Interviewer: The target is a DUF29 domain-containing protein from Cyanophyceae.

Target sequence: MLANPKTDWKMMAINSHFQTAEAAQTLLQQGQTEEAKAALNALVEAMSRSERQALKSQLIRLMMHIIKWKTQPNKRSRSWIVSILDARDAIEESQEEMPSLNRGFIESLWEQAFIKARRKAEAEMNCKSDILGLTWSEVFEDDYIGS

Starting minibinder sequence: SSSSSSSGGSLSSRERRAFLRLAEEIWDYFVAGDREGFYRALRELDEIAANSEEARPFLIVLEAMPEAMDARAAQ

Co-folded model of the target and the binder:
């Protein structure tokens, strides 16, 4: 992102894609390549924000149900399995269509997503969970069907 | 009703993700002076964007890039 622009490209792109694009066009025509890149990055980020947030929301949903599954084995239900499978499918589809939503991106969200997922699971269960973290295998690879 | 105007519609989820991937890649080609990669990516972006209002702001920037690339004299 731009290091110290007088122009806040992030906020401009959120407010008006066209204004930001016109500024980037002008900057390119003036040979100000690095500033034009900052404006373009902001446009791409603004358009991709919904995709990144959708993945984060699915990760939180996925972790939340796994936390509930592991914390309340006597309350396990088919709907929790479906939620786990649906969230995994949604994330996989997003990654296939937008490869930049790769494992590294998901790992950059991991700790924050887990904290939020645990808080939501605890609120729904009305009890604390002893789970201190989840592994990649627990979230994306382990089979909960048939349990 | 009329659903023929793609320039008035949104990109599908798949199209938008492909567009964003290409938009991230095209800058690397531009800076590197990789003309073959740049024009290949630009053509794909143009094809996706031609039918979508959502992509029109990016077209403004993309349209300026070939001239800017030429001005850099490919170096």

Designer: Every structure here is computed, and every verdict on binding comes from a prediction about the interface rather than a measurement.

Interviewer: With the starting binder as the reference, what do L20I, R21Y and A68R do?

Designer: They are predicted to diminish binding sharply. In the reference, L20 in the binder's first helix nestles against target V44, M47, S48 and M98, while binder R21 meets target P99 and binder A68, in the third helix, meets target L28. The mutant cannot be placed reliably. Branching near the backbone at 20 or a long, charged side chain at 68 could spoil the fit, but no mutation is isolated.

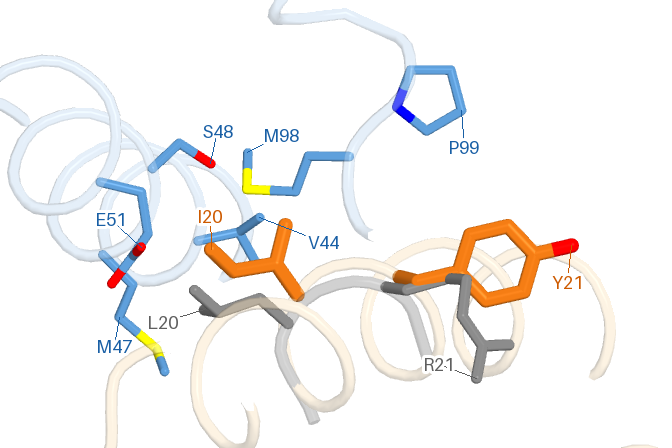
L20I and R21Y near target V44, M47, M98 and P99, with old side chains gray, new ones orange and target residues blue. Throughout, dashed lines are the polar contacts of just the one model drawn; the text follows the consensus of the predictions, so the two can differ.

Interviewer: What about R21N, E24Q and F58K?

Designer: This mutant comes out far behind in the prediction, with no dependable placement. Binder E24 only grazes the target, but F58, in the third helix, lies against a hydrophobic patch of target L40, L43, V44 and M47. Burying lysine's charge there would plausibly be costly, though the other mutations may contribute.

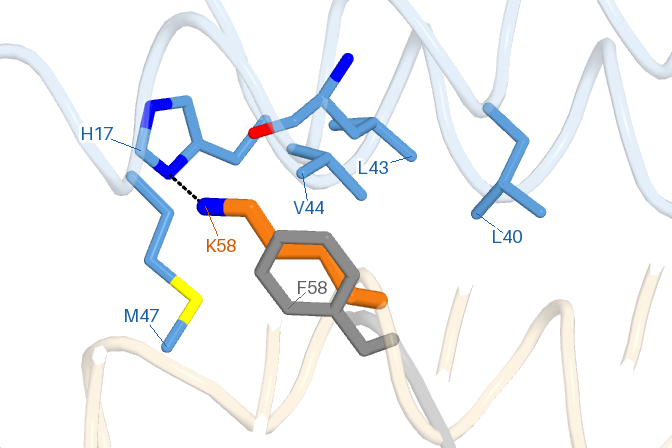
F58K beside target L40, L43, V44 and M47.

Interviewer: And R21M with R72S?

Designer: Predicted binding is greatly reduced, and the binder's position becomes uncertain. Its R21 rests on target P99, and its R72 just brushes target T33. Both mutations remove a positive charge, but such modest contacts don't explain so large a loss.

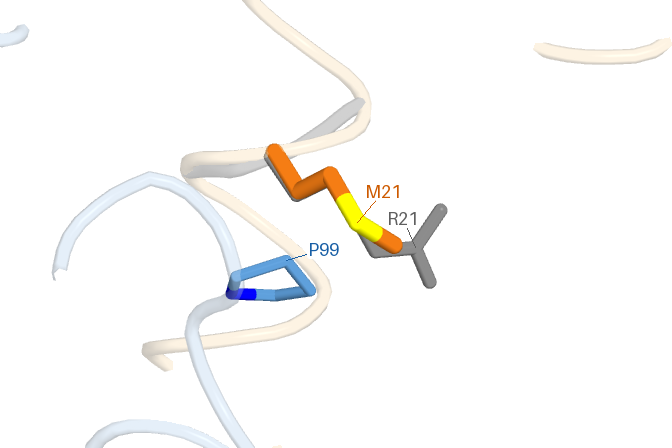
R21M near target P99, with the mutant laid onto the reference pose.

Interviewer: How do R16Y and R17H fare?

Designer: They underperform in silico. In the reference, both first-helix arginines form salt bridges with target E51, and R17 also pairs with target E97. The new Y16 still touches target M47 and E51 and hydrogen-bonds to the S48 backbone, while binder H17 keeps contact only with E97. The salt bridges vanish, and binder L20 loses target M47, S48 and M98. Both charge pairing and nearby packing seem to suffer.

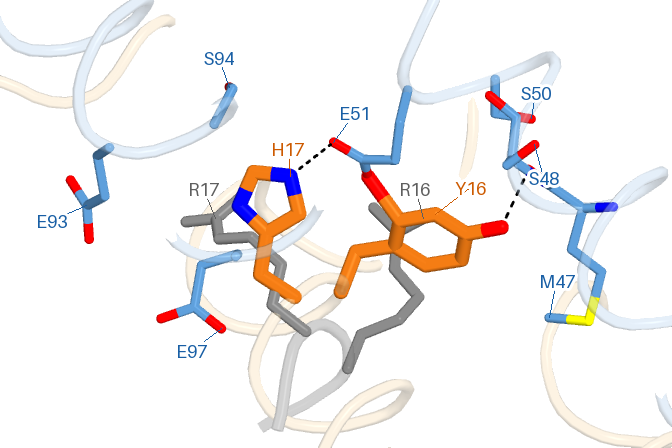
R16Y and R17H near target M47, S48, E51 and E97.

Interviewer: Suppose the mutations are R16K, W27F and F58Y.

Designer: The calculation strongly disfavors them and finds no trustworthy arrangement. Lysine keeps the charge that faces target E51, but with less reach. Phenylalanine shrinks the ring that binder W27 lays against target T33, K37 and L40, and tyrosine brings a hydroxyl to the hydrophobic patch. Each looks conservative, yet all alter interface residues at once.

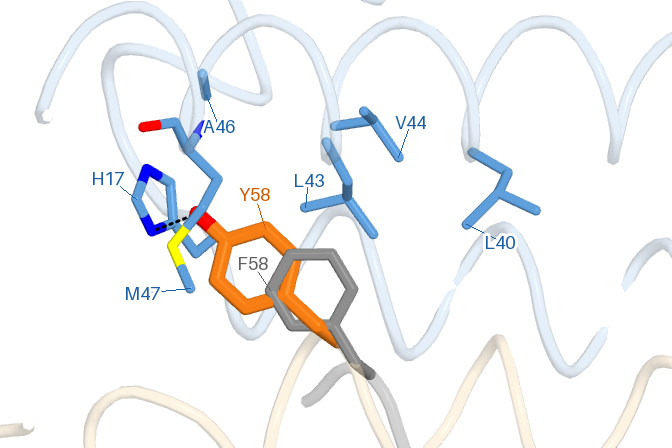
F58Y among target H17, L40, L43, V44 and M47.

Interviewer: What happens with S13E and R16M?

Designer: Predicted binding drops steeply, and the docking is unresolved. Binder S13 has no stable contact in the reference, whereas R16 pairs with target E51. Adding a negative charge and removing a positive one near that glutamate may make this end of the helix a poor match.

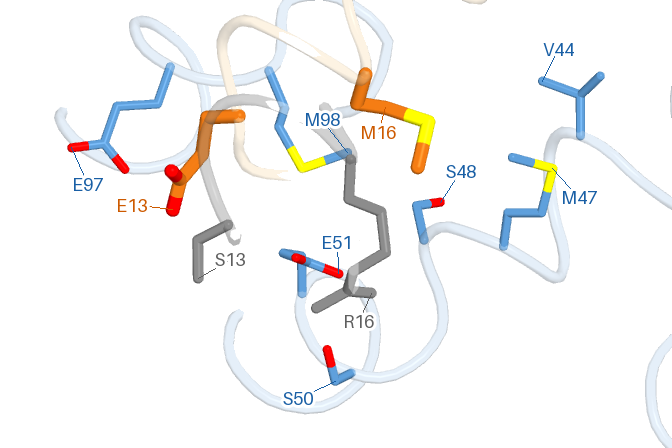
S13E and R16M near target M47, E51 and E97.

Interviewer: How about R16Y, R17T and I60Q?

Designer: They underperform badly in silico, leaving no credible complex. The binder gives up the arginines facing target E51 and E97, and polar glutamine replaces I60, which sits against target F18 and A21. Damage at separate parts of the interface is a reasonable inference.

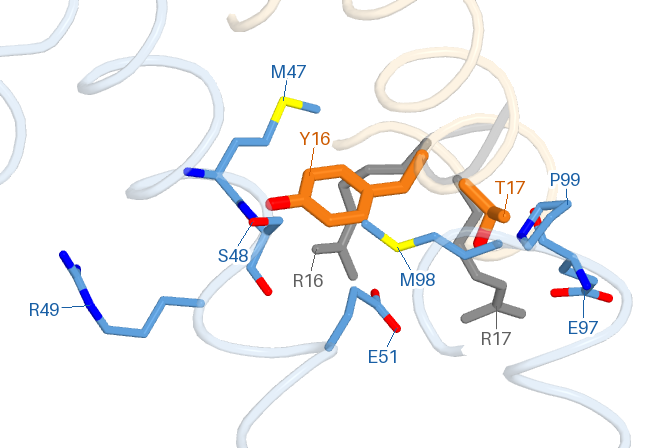
R16Y and R17T near target M47, E51 and E97, with the mutant laid onto the reference pose.

Interviewer: What do Y29H, F58V and M69V give?

Designer: Predicted binding is reduced. Binder positions 29 and 69 make no lasting contact before or after. Where F58 spans target L40, L43, V44 and M47, valine reaches only L43, so it is probably too small for the patch. A new contact between binder M65 and target L28 doesn't make up the difference.

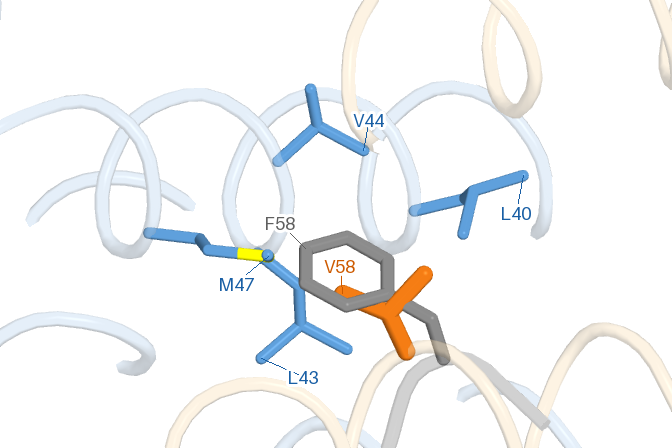
F58V beside target L40, L43, V44 and M47.

Interviewer: And F19H, F58Y and R72L?

Designer: These are heavily disfavored by the calculation, which cannot settle on a placement. Binder F19 and F58 both touch target M47 in the reference, and making both more polar may weaken that hydrophobic cluster. Binder R72 is peripheral, though its share cannot be separated.

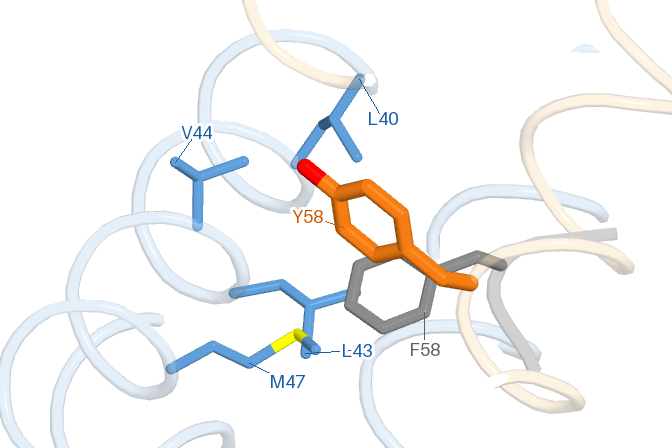
F58Y against target L40, L43, V44 and M47.

Interviewer: What if F58Y comes with L11F and R17Y?

Designer: That combination comes out behind in the prediction. Binder Y58 hydrogen-bonds to target H17 and the backbone of L43 and M47, but no longer covers L40 or V44. Binder Y17 touches target E51, E97 and M98 without arginine's salt bridges. In the binder's opening loop, F11 meets target M47 more fully than leucine does, while binder E54 loses it. The new contacts apparently don't repay the old ones.

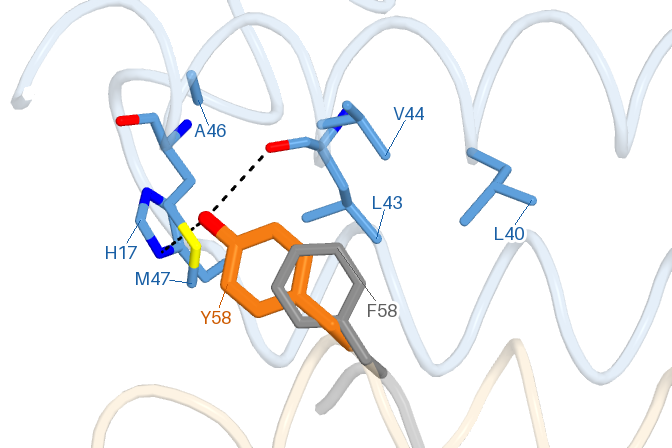
F58Y near target H17, L43 and M47.

Interviewer: What is the result of E54F and I60D?

Designer: They are predicted to diminish binding severely, with no reliable docking. Both lie in the binder's third helix, where E54 touches target M47 and I60 touches target F18 and A21. Aspartate is short and charged, a likely mismatch for those nonpolar partners, although the bulky ring at 54 could also interfere.

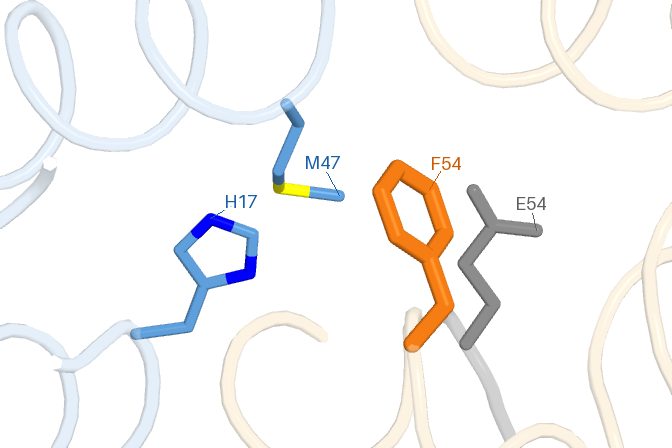
E54F near target H17 and M47.

Interviewer: How do A23T and F58I compare?

Designer: They outperform the reference in silico, and both are carried forward. Binder A23, in the first helix, merely skims target V44, whereas the larger threonine reaches L40. Binder I58 keeps phenylalanine's contacts with target L40, L43, V44 and M47, so the patch doesn't require an aromatic ring. Together they may fit it more snugly, but neither earns the credit alone.

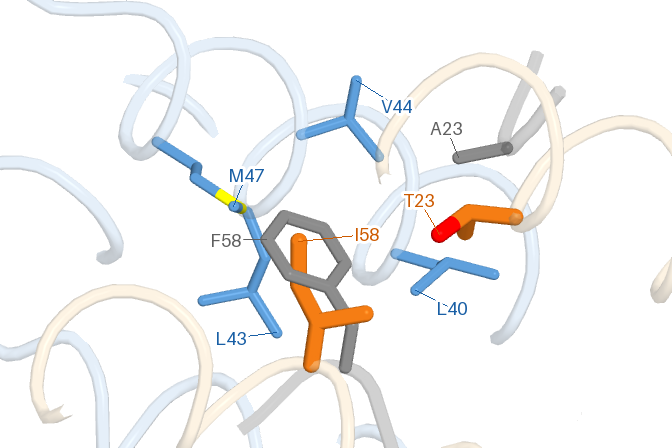
A23T and F58I against target L40, L43, V44 and M47.

Interviewer: On that reference, what about F30L, E54S and V61I?

Designer: Predicted binding is much reduced, and the arrangement is left in doubt. The mutations shorten binder F30, which touches target L28, and binder E54, which touches target M47. They also enlarge binder V61, seated among target A21, A24 and L40. Lost reach or crowding could be responsible.

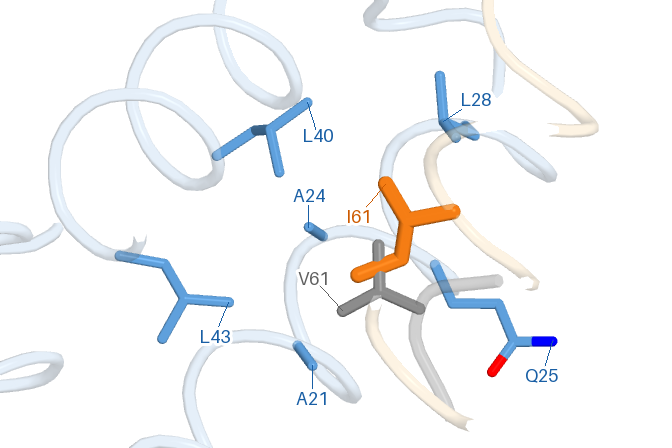
V61I near target A21, A24 and L40.

Interviewer: And A64G with M65S?

Designer: The pair falls far behind in the prediction and yields no convincing complex. Binder A64 contacts target Q25, and M65 lightly touches target L28. Both replacements remove nonpolar surface, and glycine tends to destabilize helices, so the binder's third helix itself may suffer.

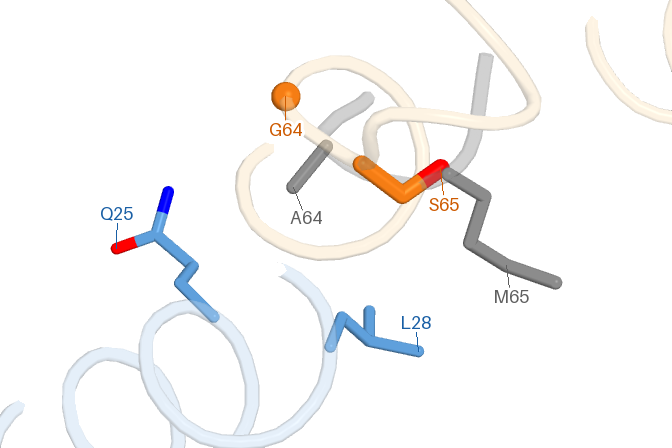
A64G and M65S near target Q25 and L28, with the mutant laid onto the reference pose.

Interviewer: What comes of Y29H, L42K and E47A?

Designer: They are predicted to boost binding, and this mutant becomes the reference. None of these binder positions holds a contact with the target before or after, and 42 and 47 are in the second helix. Elsewhere, the backbone of binder I60 gains a hydrogen bond to target Q25, while binder L20 loses target S48 and binder I58 loses target M47. An indirect effect on shape or charge is possible, but the contacts offer no clear explanation.

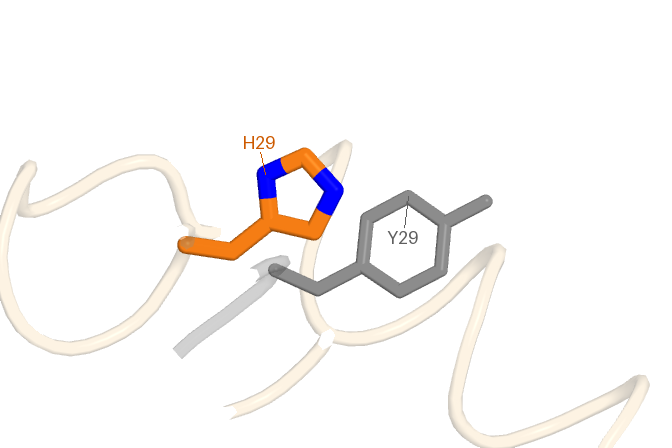
Y29H, with no target residue close enough to be drawn.

Interviewer: From there, what do S7P, R16L and W27R do?

Designer: Predicted binding is improved, so all three join the reference. Binder R27 keeps tryptophan's contacts with target K37 and L40, gives up L28 and T33, and hydrogen-bonds to N41. Arginine's long stem can cover nonpolar surface while its tip finds a polar partner. Binder L16 only grazes the target and cannot form a salt bridge with E51, but binder R17 picks one up, which may compensate. Binder T23 also gains target V44, while binder E24, E54 and P57 lose their links to target K37, M47 and L43, respectively. Position 7, in the loop, stays clear of the target. No single mutation can be credited.

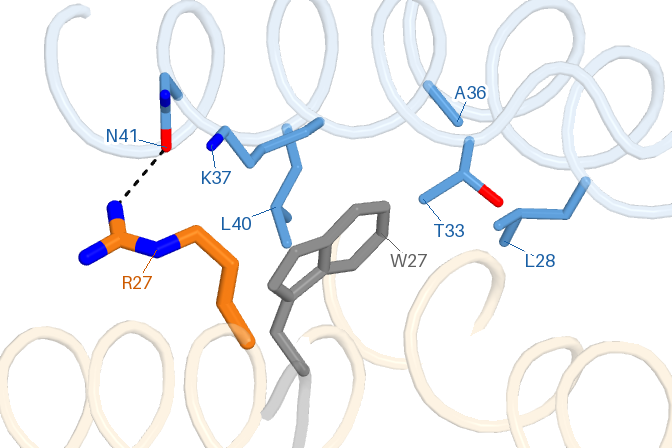
W27R near target K37, L40 and N41.

Interviewer: What about S4N and L45A?

Designer: Predicted binding is essentially unchanged, and the reference stays. Neither the loop position nor the second-helix position engages the target, before or after. Binder F19 loses its contact with target M47, with little apparent cost.

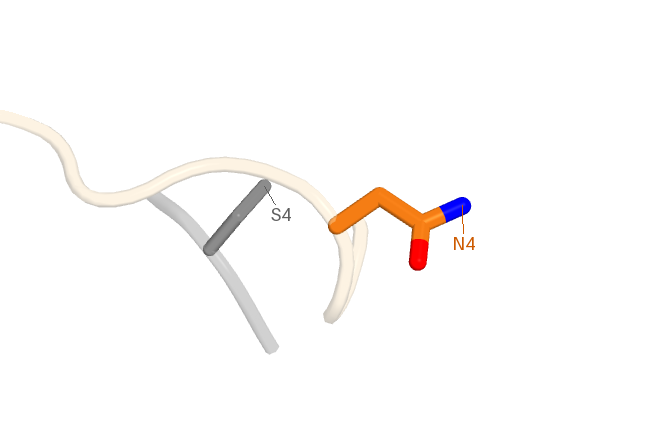
S4N, with no target residue near enough to show.

Interviewer: And Y39F with E67R?

Designer: They come out about level in the prediction and are not kept. Binder 39 in the second helix and 67 in the third have no persistent target contacts, which may be why losing a hydroxyl and reversing a charge matter so little.

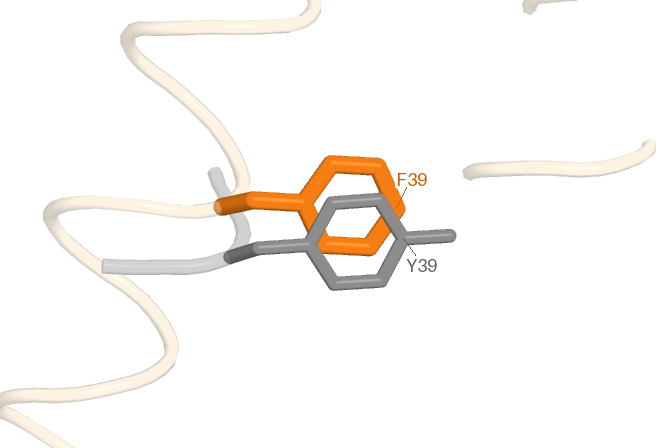
Y39F, with no target residue within drawing range.

Interviewer: What if S5V accompanies Y39F and E67R?

Designer: The calculation shows no clear preference, so the reference stands. Neither serine nor valine at binder loop position 5 engages the target, and the other two sites remain uninvolved.

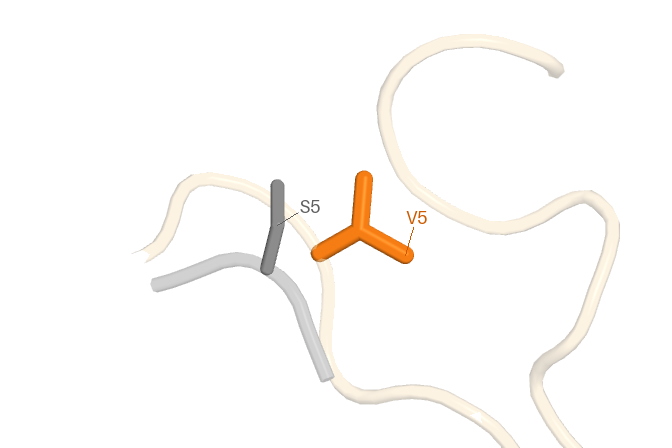
S5V, with the reference binder laid onto the new pose and no target residue close enough to show.

Interviewer: Which design is best overall?

Designer: The one carrying S7P, R16L, A23T, W27R, Y29H, L42K, E47A and F58I. Its predicted binding is far better than the start's, and its interface is modelled with confidence.

Final sequence: SSSSSSPGGSLSSRELRAFLRLTEEIRDHFVAGDREGFYRAKRELDAIAANSEEARPILIVLEAMPEAMDARAAQ

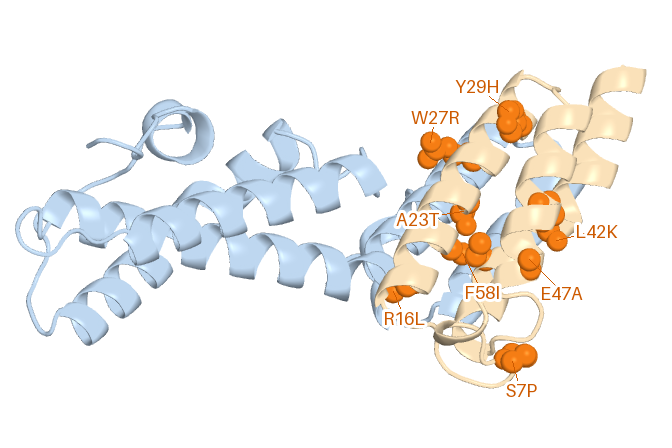
The whole final complex, with the target pale blue, the binder pale orange and side chains that differ from the start as orange spheres.

Interviewer: So what does this target want from a binder?

Designer: The predictions favor nonpolar cover for target L40, L43, V44 and M47, supplied by the binder's first and third helices. In the final model, binder I58 spans that patch, and binder L20 again reaches target S48, with F19 and T23 helping to cover the patch. Isoleucine or phenylalanine suits position 58, while mutants carrying valine, tyrosine or lysine there all fall behind, though always alongside other mutations. Binder P57, I60 and V61 extend the nonpolar surface over target F18, A21 and A24, and binder F30 and A68 meet target L28.

At the edges, the predictions favor polar partners: binder R17 and S13 for target E51, and binder R27 for target N41. Arginine at binder 16 appears dispensable in the final setting, but every mutant replacing R17 or R21 fares worse. The predictions also argue against polar or charged residues at binder 60, and against trimming 64 and 65 together. The tested sites without target contacts are generally more forgiving.